# Editing a helical minibinder against a DUF4232 protein

The starting design was a 63-residue, three-helix minibinder that lay across the strands of a DUF4232 domain-containing protein from uncultured Jatrophihabitans sp. Every structure and change in binding described here was predicted by computation, not measured.

Target sequence: MSSAAPRSTCTNVTVRVIRGSAAQGIEFAALQFSNAGKKACELYGYPMATLRLQGKQIGTPAQPATTATSAMKLAPGGTAESRLVDYVSCQAPLSDSVRVVVPGSTIHTVRPAQLRACVLRVGKLGQPE

Starting binder: SSEEAFQEVLRLLKLAAGNPALVLKIMDKYDDVLDIQYRKIMRRERASPAYQRERARERRRGQ

Folding the sequences together gives this model.
């Protein structure tokens, strides 16, 4: 008998996208999730990230980079980070924004981001850099 | 060195260009090398004056 994957208990989450510099065809960005609530909470799973241009989705949602379990407990004010990586191997359009879904949750937001969706991957949750 | 490892991954990715399945396998196999590069870039970004100014504005607004 297998148990269901835990659902995230964080209900008040602030999302930030930090675009790092590209390195020789590899694009990097950080997705940050901060517990804006008054109590500790947990995030489970990988975020969903879908690039957009002029109000339309471009490409498919970013896929998890690994099969590892992704989970992190956050104190009030605590922050979890997921790495976004893309190898620009195609002529995909450059986005103006990204729709981000908080791991294991229906909470979402759209944030400015200039990225291409060639082979876009999201990493497991970890401490911010 | 971590830079040499990253350059080797880039060489492999260039050879695999045009084959998306192989690109994905390379990125998955060398995820640790990509992670080291990511951490270098994000540390540099967090140290930048632009980032520090934006963080300071956010803290003031949060009060």
């Amino acid at each position: 008998m297998s148990s269901a994957a835990p659902r995230s208990t964080c209900t008040n989450v602030t999302v930030r996208v930090i675009r790092g510099s590209a390195a020789q065809g590899i694009e990097f960005a950080a997705l940050q999730f901060s517990n804006a609530g008054k109590k500790a909470c947990e995030l489970y799973g990988y975020p969903m990230a879908t690039l957009r241009l002029q109000g339309k989705q471009i490409g498919t949602p970013a896929q998890p980079a690994t099969t590892a379990t992704s989970a992190m407990k956050l104190a009030p004010g605590g922050t979890a980070e997921s790495r976004l990586v893309d190898y620009v191997s195609c002529q995909a359009p450059l986005s103006d924004s990204v729709r981000v879904v908080v791991p294991g949750s229906t909470i979402h937001t759209v944030r400015p981001a200039q990225l291409r969706a060639c082979v876009l991957r999201v990493g497991k949750l970890g401490q911010p850099e | 060195s971590s830079e040499e490892a990253f350059q080797e991954v880039l060489r492999l990715l260039k050879l695999a260009a045009g084959n998306p399945a192989l690109v994905l396998k390379i990125m998955d196999k060398y995820d640790d090398v990509l992670d080291i590069q990511y951490r270098k870039i994000m540390r540099r970004e967090r140290a930048s004056p632009a980032y520090q100014r934006e963080r300071a504005r956010e803290r003031r607004r949060g009060q």

Helix 2 supplied most of the interface. Its V23 and M27 rested on target Y87 and V119, its Y38 lay against target F28, A30 and R83, and its charged residues paired with target R83 and E129. Helix 1 covered target I26, while helix 3 reached target R16 and I18. Each trial edited the working design, meaning the best one so far.

## Trial 1: L10W+D31S

L10W+D31S ranked worse than the start and was dropped. On helix 1, tryptophan kept leucine's contacts with target Q24 and I26 and added hydrogen bonding to Q24. On helix 2, serine lost aspartate's salt bridge to target R83. That loss may have outweighed the gain, though neither edit was tested alone.

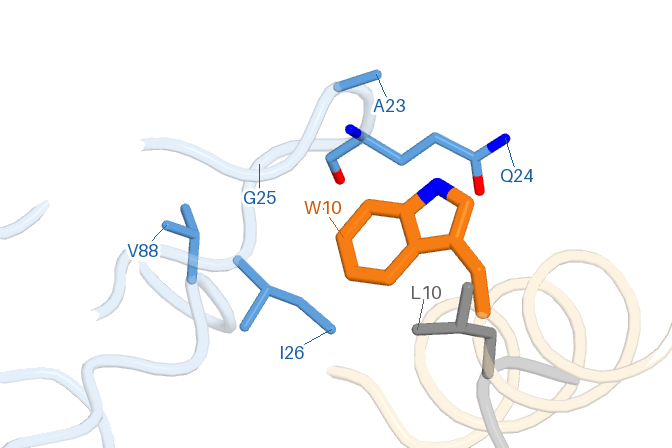
L10W near target Q24, G25 and I26, with the old side chain gray, the new one orange and target residues blue. The close-ups each come from a single predicted structure, whose polar contacts are dashed; the discussion ignores those that don't recur across predictions.

## Trial 2: R46Y

R46Y was expected to help and entered the working design. Arginine, late in helix 2, had engaged only target E129. Tyrosine still touched that residue, but also lay against target I18 and E81 and hydrogen-bonded to Q32 and E81. A ring tipped with a hydroxyl probably suited this partly greasy, partly polar patch.

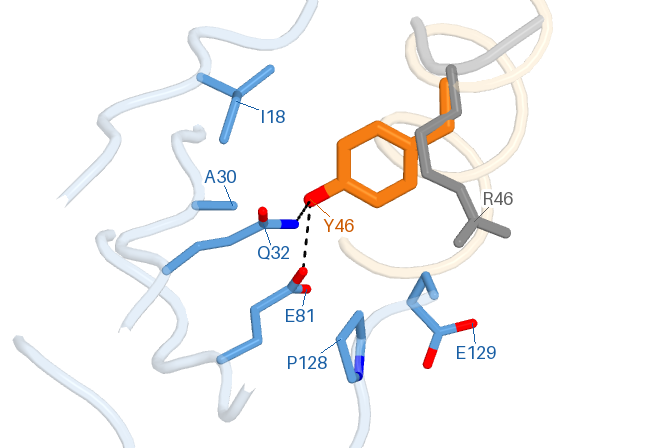
R46Y among target I18, Q32, E81 and E129.

## Trial 3: D35E+E58F

D35E+E58F left the ranking about level and was not kept. The longer acid at position 35 preserved the salt bridge to target R83. On helix 3, phenylalanine exchanged a salt bridge with target R16 for contact with target T14 and S34, possibly an even trade.

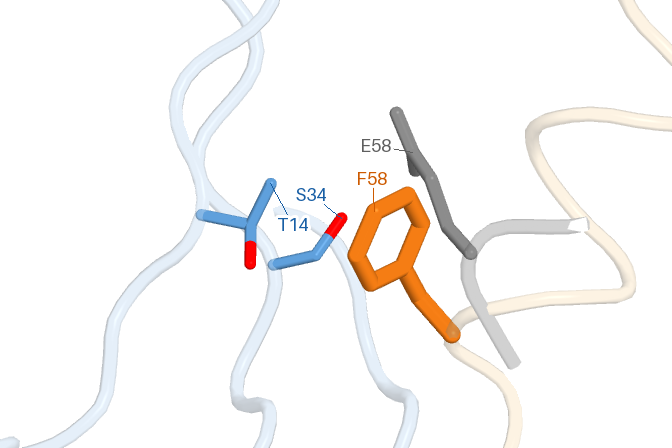
E58F beside target T14 and S34, with the old binder laid onto the new pose.

## Trial 4: I41S

I41S made no clear difference, so isoleucine stayed. It had covered target G20, S21 and F28 from helix 2. Serine still touched F28 and hydrogen-bonded to the backbone of S21, which perhaps compensated for its smaller nonpolar surface.

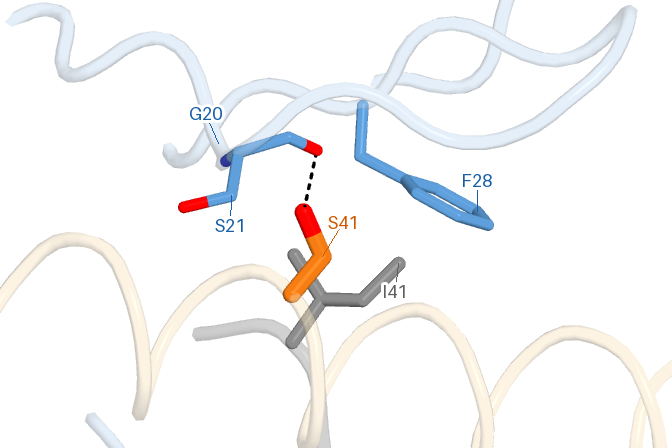
I41S facing target G20, S21 and F28.

## Trial 5: G18E+Y51K

G18E+Y51K was expected to hurt and was discarded. The loop glycine had only grazed target S89, and glutamate found no lasting partner. On helix 3, lysine gave up tyrosine's contact with target I18. Uncovering that hydrophobic side chain seemed the likelier cost, although the edits were not separated.

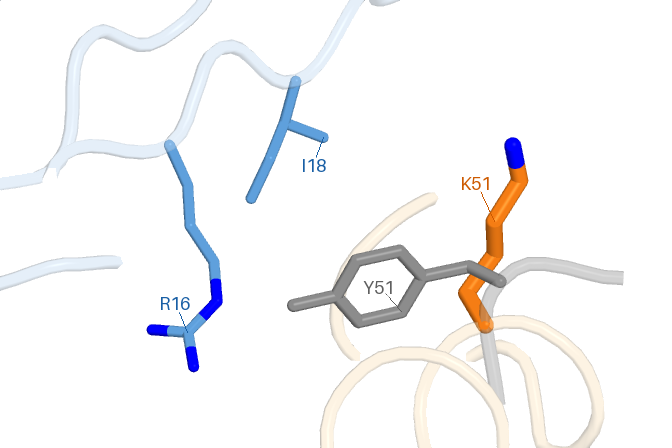
Y51K near target R16 and I18.

## Trial 6: M42Q+Y46D

M42Q+Y46D ranked far worse and was rejected. Both original side chains had rested on target I18 and E129, but the variant could not be placed reliably, leaving its contacts unknown. Plausibly, it suffered from losing nonpolar surface and bringing an acid toward target E81 and E129.

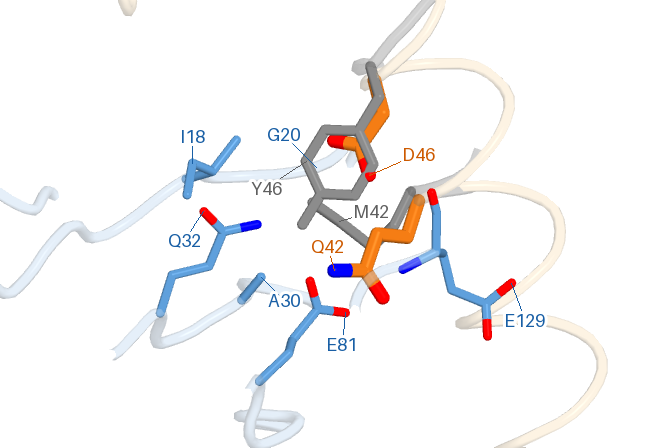
M42Q+Y46D laid onto the earlier design's pose, near target I18, Q32, E81 and E129.

## Trial 7: Y38N+E45Y

Y38N+E45Y also ranked far below the working design, which stood. Binder Y38 had lain on target F28, A30 and R83 and hydrogen-bonded to E81, while binder E45 had touched target I18. No dependable binding arrangement emerged for the variant. Losing the central ring was a reasonable suspect, but E45Y could have contributed.

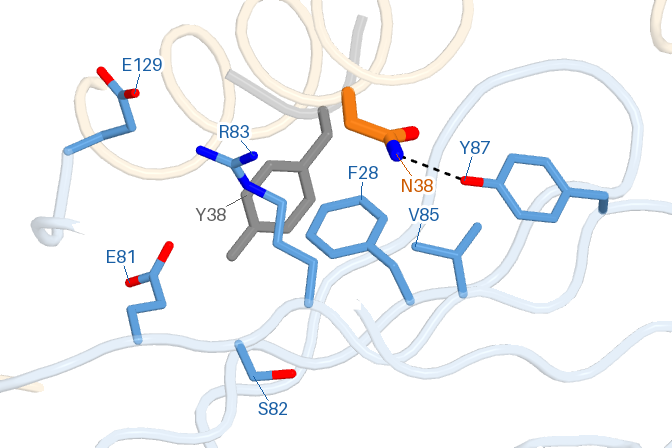
Y38N with target F28, E81 and R83.

## Trial 8: I41E

With I41E, the ranking hardly moved, and the edit was left out. Glutamate retained isoleucine's contact with target F28, lost that with G20 and hydrogen-bonded to S21. As with serine, a polar interaction seemed able to stand in for some packing.

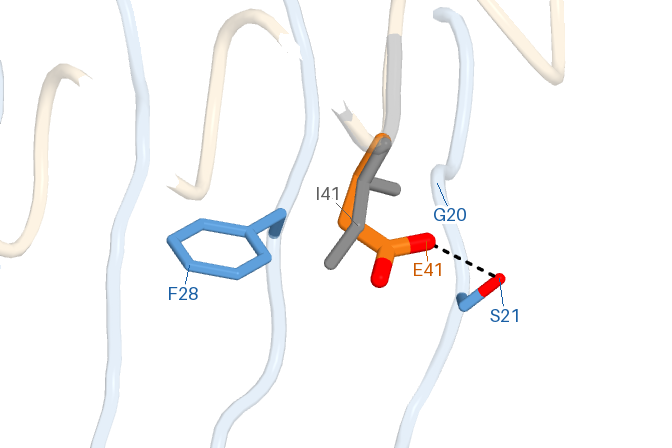
I41E against target G20, S21 and F28.

## Trial 9: K14E+L24Y

K14E+L24Y was expected neither to help nor to hurt and was not adopted. Position 14 on helix 1 went from brushing target Y87 to forming a backbone hydrogen bond with it. On helix 2, tyrosine met target V119 and R121 just as leucine had, with no evident reward for its bulk.

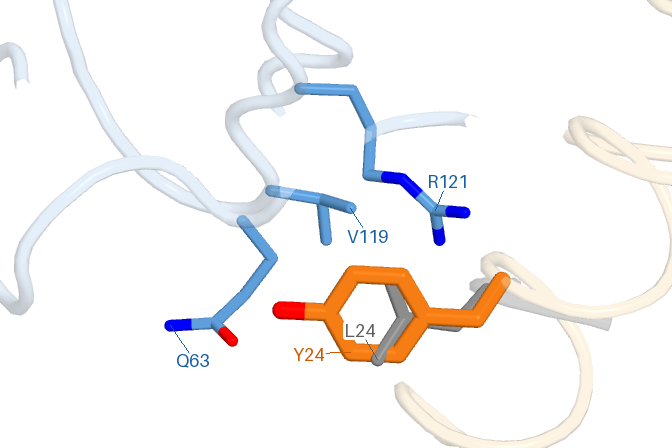
L24Y beside target Q63, V119 and R121.

## Trial 10: Y38L+Y46R

Y38L+Y46R ranked worse, so both tyrosines stayed. Leucine touched target R83 and V85 but lost F28, A30 and the hydrogen bond to E81. Arginine formed a salt bridge with target E81 but lost I18 and Q32, and the binder shifted. Arginine had already ranked below tyrosine at position 46, so leucine's share of the cost was uncertain.

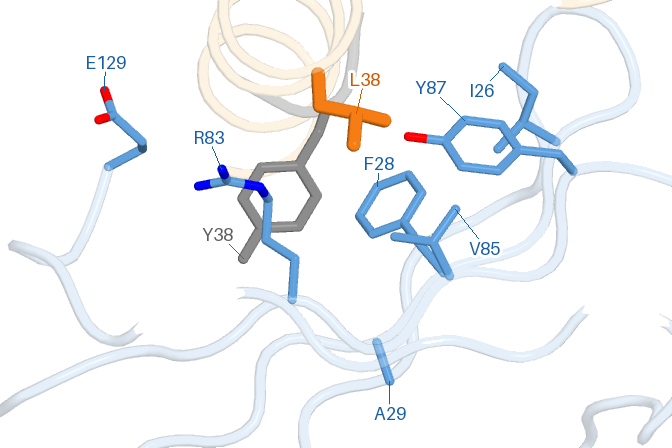
Y38L near target F28, R83 and V85.

## Trial 11: V23F

V23F was expected to hurt, and valine was retained. Phenylalanine reached the same target residues, Y87 and V119, but its helix 2 neighbours lost contacts: binder L24 and M27 left target V119, and binder D28 lost its salt bridge to target R121. The ring was probably too bulky to let them settle.

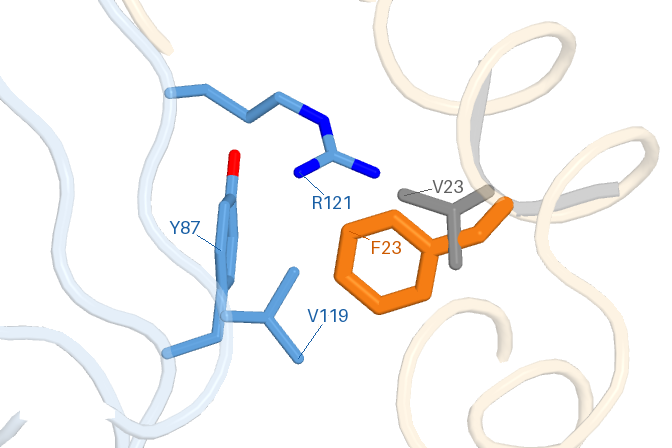
V23F by target Y87, V119 and R121, with the old binder laid onto the new pose.

## Trial 12: Y38W+Y46W

The ranking was far worse with Y38W+Y46W, and neither edit was kept. Binder W38 spread over the patch around target F28 and R83, while binder W46 only skimmed target I18. The tyrosines' hydrogen bonds disappeared and the binder moved, suggesting that ring size or the hydroxyl mattered at one or both positions.

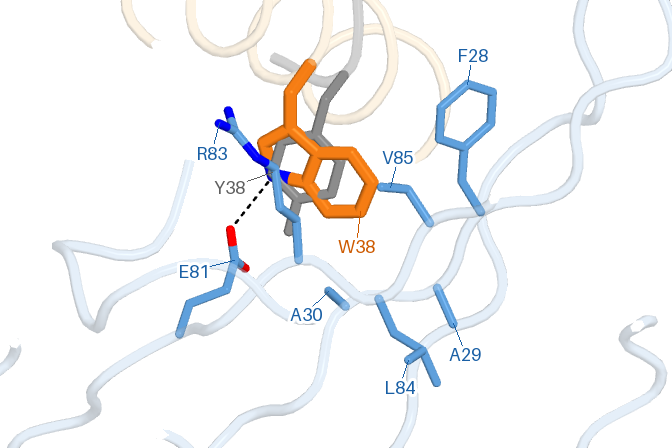
Y38W among target F28, A30, R83 and V85.

## Trial 13: L24A+I41V

L24A+I41V ranked better, and both edits joined R46Y in the working design. Alanine largely withdrew from target V119 and R121, while valine kept isoleucine's contacts with target G20, S21 and F28. Elsewhere, binder M27 reached target D86 and binder F6 left target A23. These contacts did not clearly explain the gain, and neither edit could be credited alone.

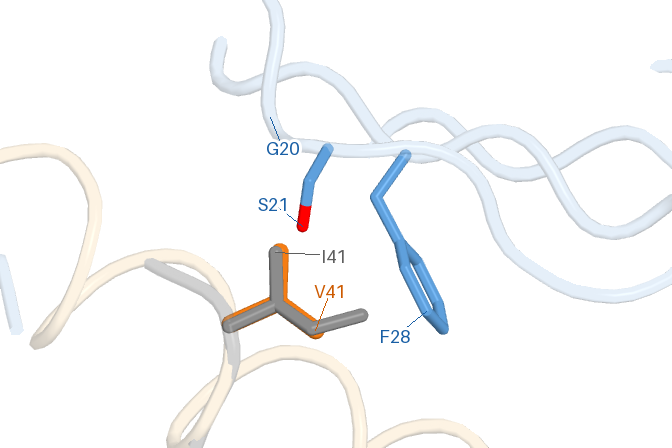
I41V facing target G20, S21 and F28.

## Trial 14: A17E

A17E ranked about even with the working design and was set aside. Alanine, in a binder loop, had no stable partner, whereas glutamate leaned on target Y87 and hydrogen-bonded to it. Such a bond may gain little when it merely replaces bonds to water.

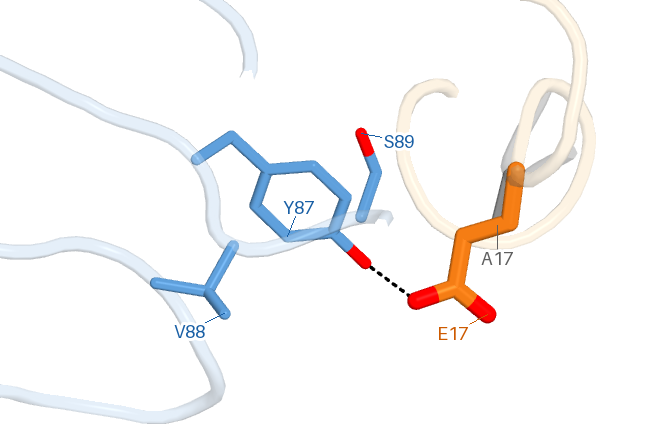
A17E near target Y87, V88 and S89.

## Trial 15: P20K

No real change was predicted for P20K, so proline remained. At the start of helix 2, it had scarcely reached target V119. The longer lysine lay against target C90 and V119, but this added contact brought no apparent benefit.

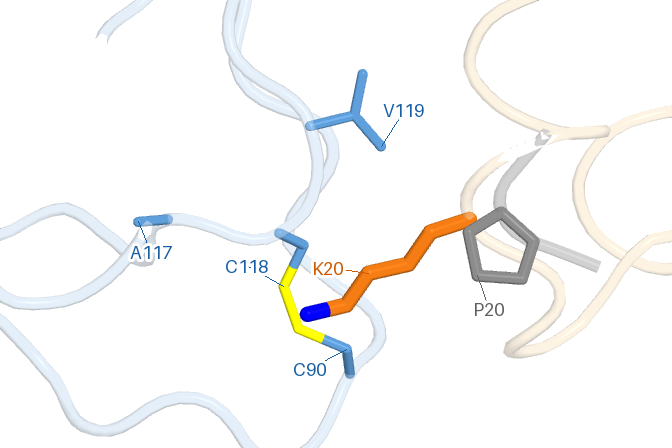
P20K beside target C90 and V119.

## Trial 16: F6I+L13A

F6I+L13A was expected to hurt and went no further. Both helix 1 positions kept their partners, target I26 for position 6 and target Y87 for position 13. The smaller side chains may have buried less hydrophobic surface, though the contacts alone did not account for the decline.

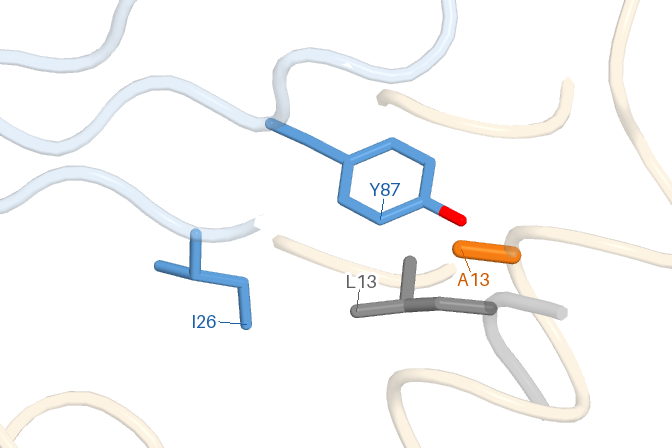
L13A with target I26 and Y87.

## Trial 17: E45K

E45K ranked better and was carried forward. Glutamate on helix 2 had made only glancing contact with target I18 and R19. Lysine lay along I18 and hydrogen-bonded to the backbone of R19. Its long chain and amine probably suited a strand offering both a nonpolar side chain and a backbone acceptor.

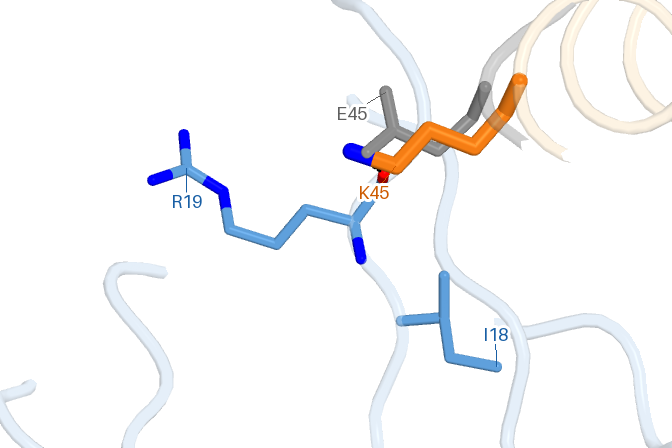
E45K alongside target I18 and R19.

## Trial 18: P20A+R43Q

P20A+R43Q was predicted to be roughly neutral and was not taken up. Alanine, like proline, hardly met target V119. On helix 2, glutamine replaced arginine's salt bridge to target E129 with a hydrogen bond, suggesting that a neutral polar partner could suffice there.

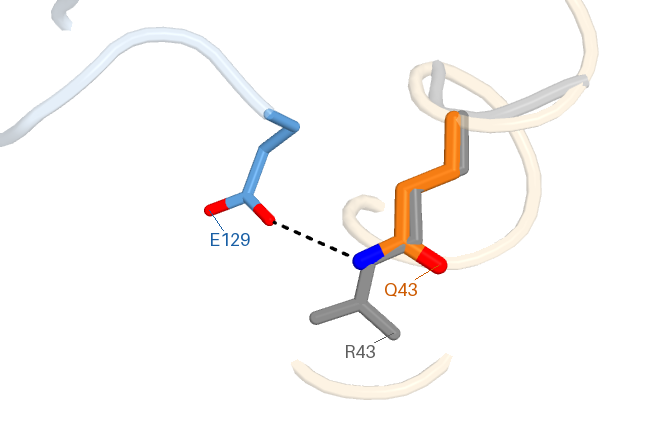
R43Q next to target E129.

## The resulting design

The best design carried L24A+I41V+E45K+R46Y. It ranked far better than the start, and its interface was predicted with confidence.

Final binder: SSEEAFQEVLRLLKLAAGNPALVAKIMDKYDDVLDIQYRKVMRRKYASPAYQRERARERRRGQ

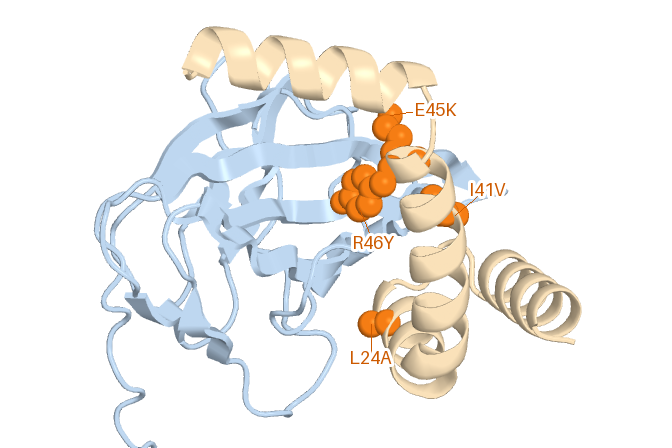
The whole final complex, with the target pale blue, the binder pale orange and side chains that differ from the start as orange spheres.

## What this target wants from a binder

The predictions favored a helix laid across the target's strands, with tyrosines at binder positions 38 and 46 covering nonpolar surface and hydrogen-bonding to target E81. Single edits gave the clearest support to tyrosine at 46, lysine at 45 and valine over phenylalanine at 23. Alanine at 24 and valine at 41 were favored as a pair, and position 41 also tolerated polar side chains.

Paired edits suggested, less firmly, keeping substantial nonpolar or aromatic side chains at binder F6, L13, M42 and Y51, and an acid at 31 facing target R83. The substitutions tried at binder positions 14, 17, 20, 35, 43 and 58 mattered little, even when they added contacts.

The predictions argued against extra bulk at binder position 23 and, above all, against disturbing Y38 and Y46: every pair of edits that replaced either tyrosine ranked worse or far worse, even when the replacement was another aromatic ring.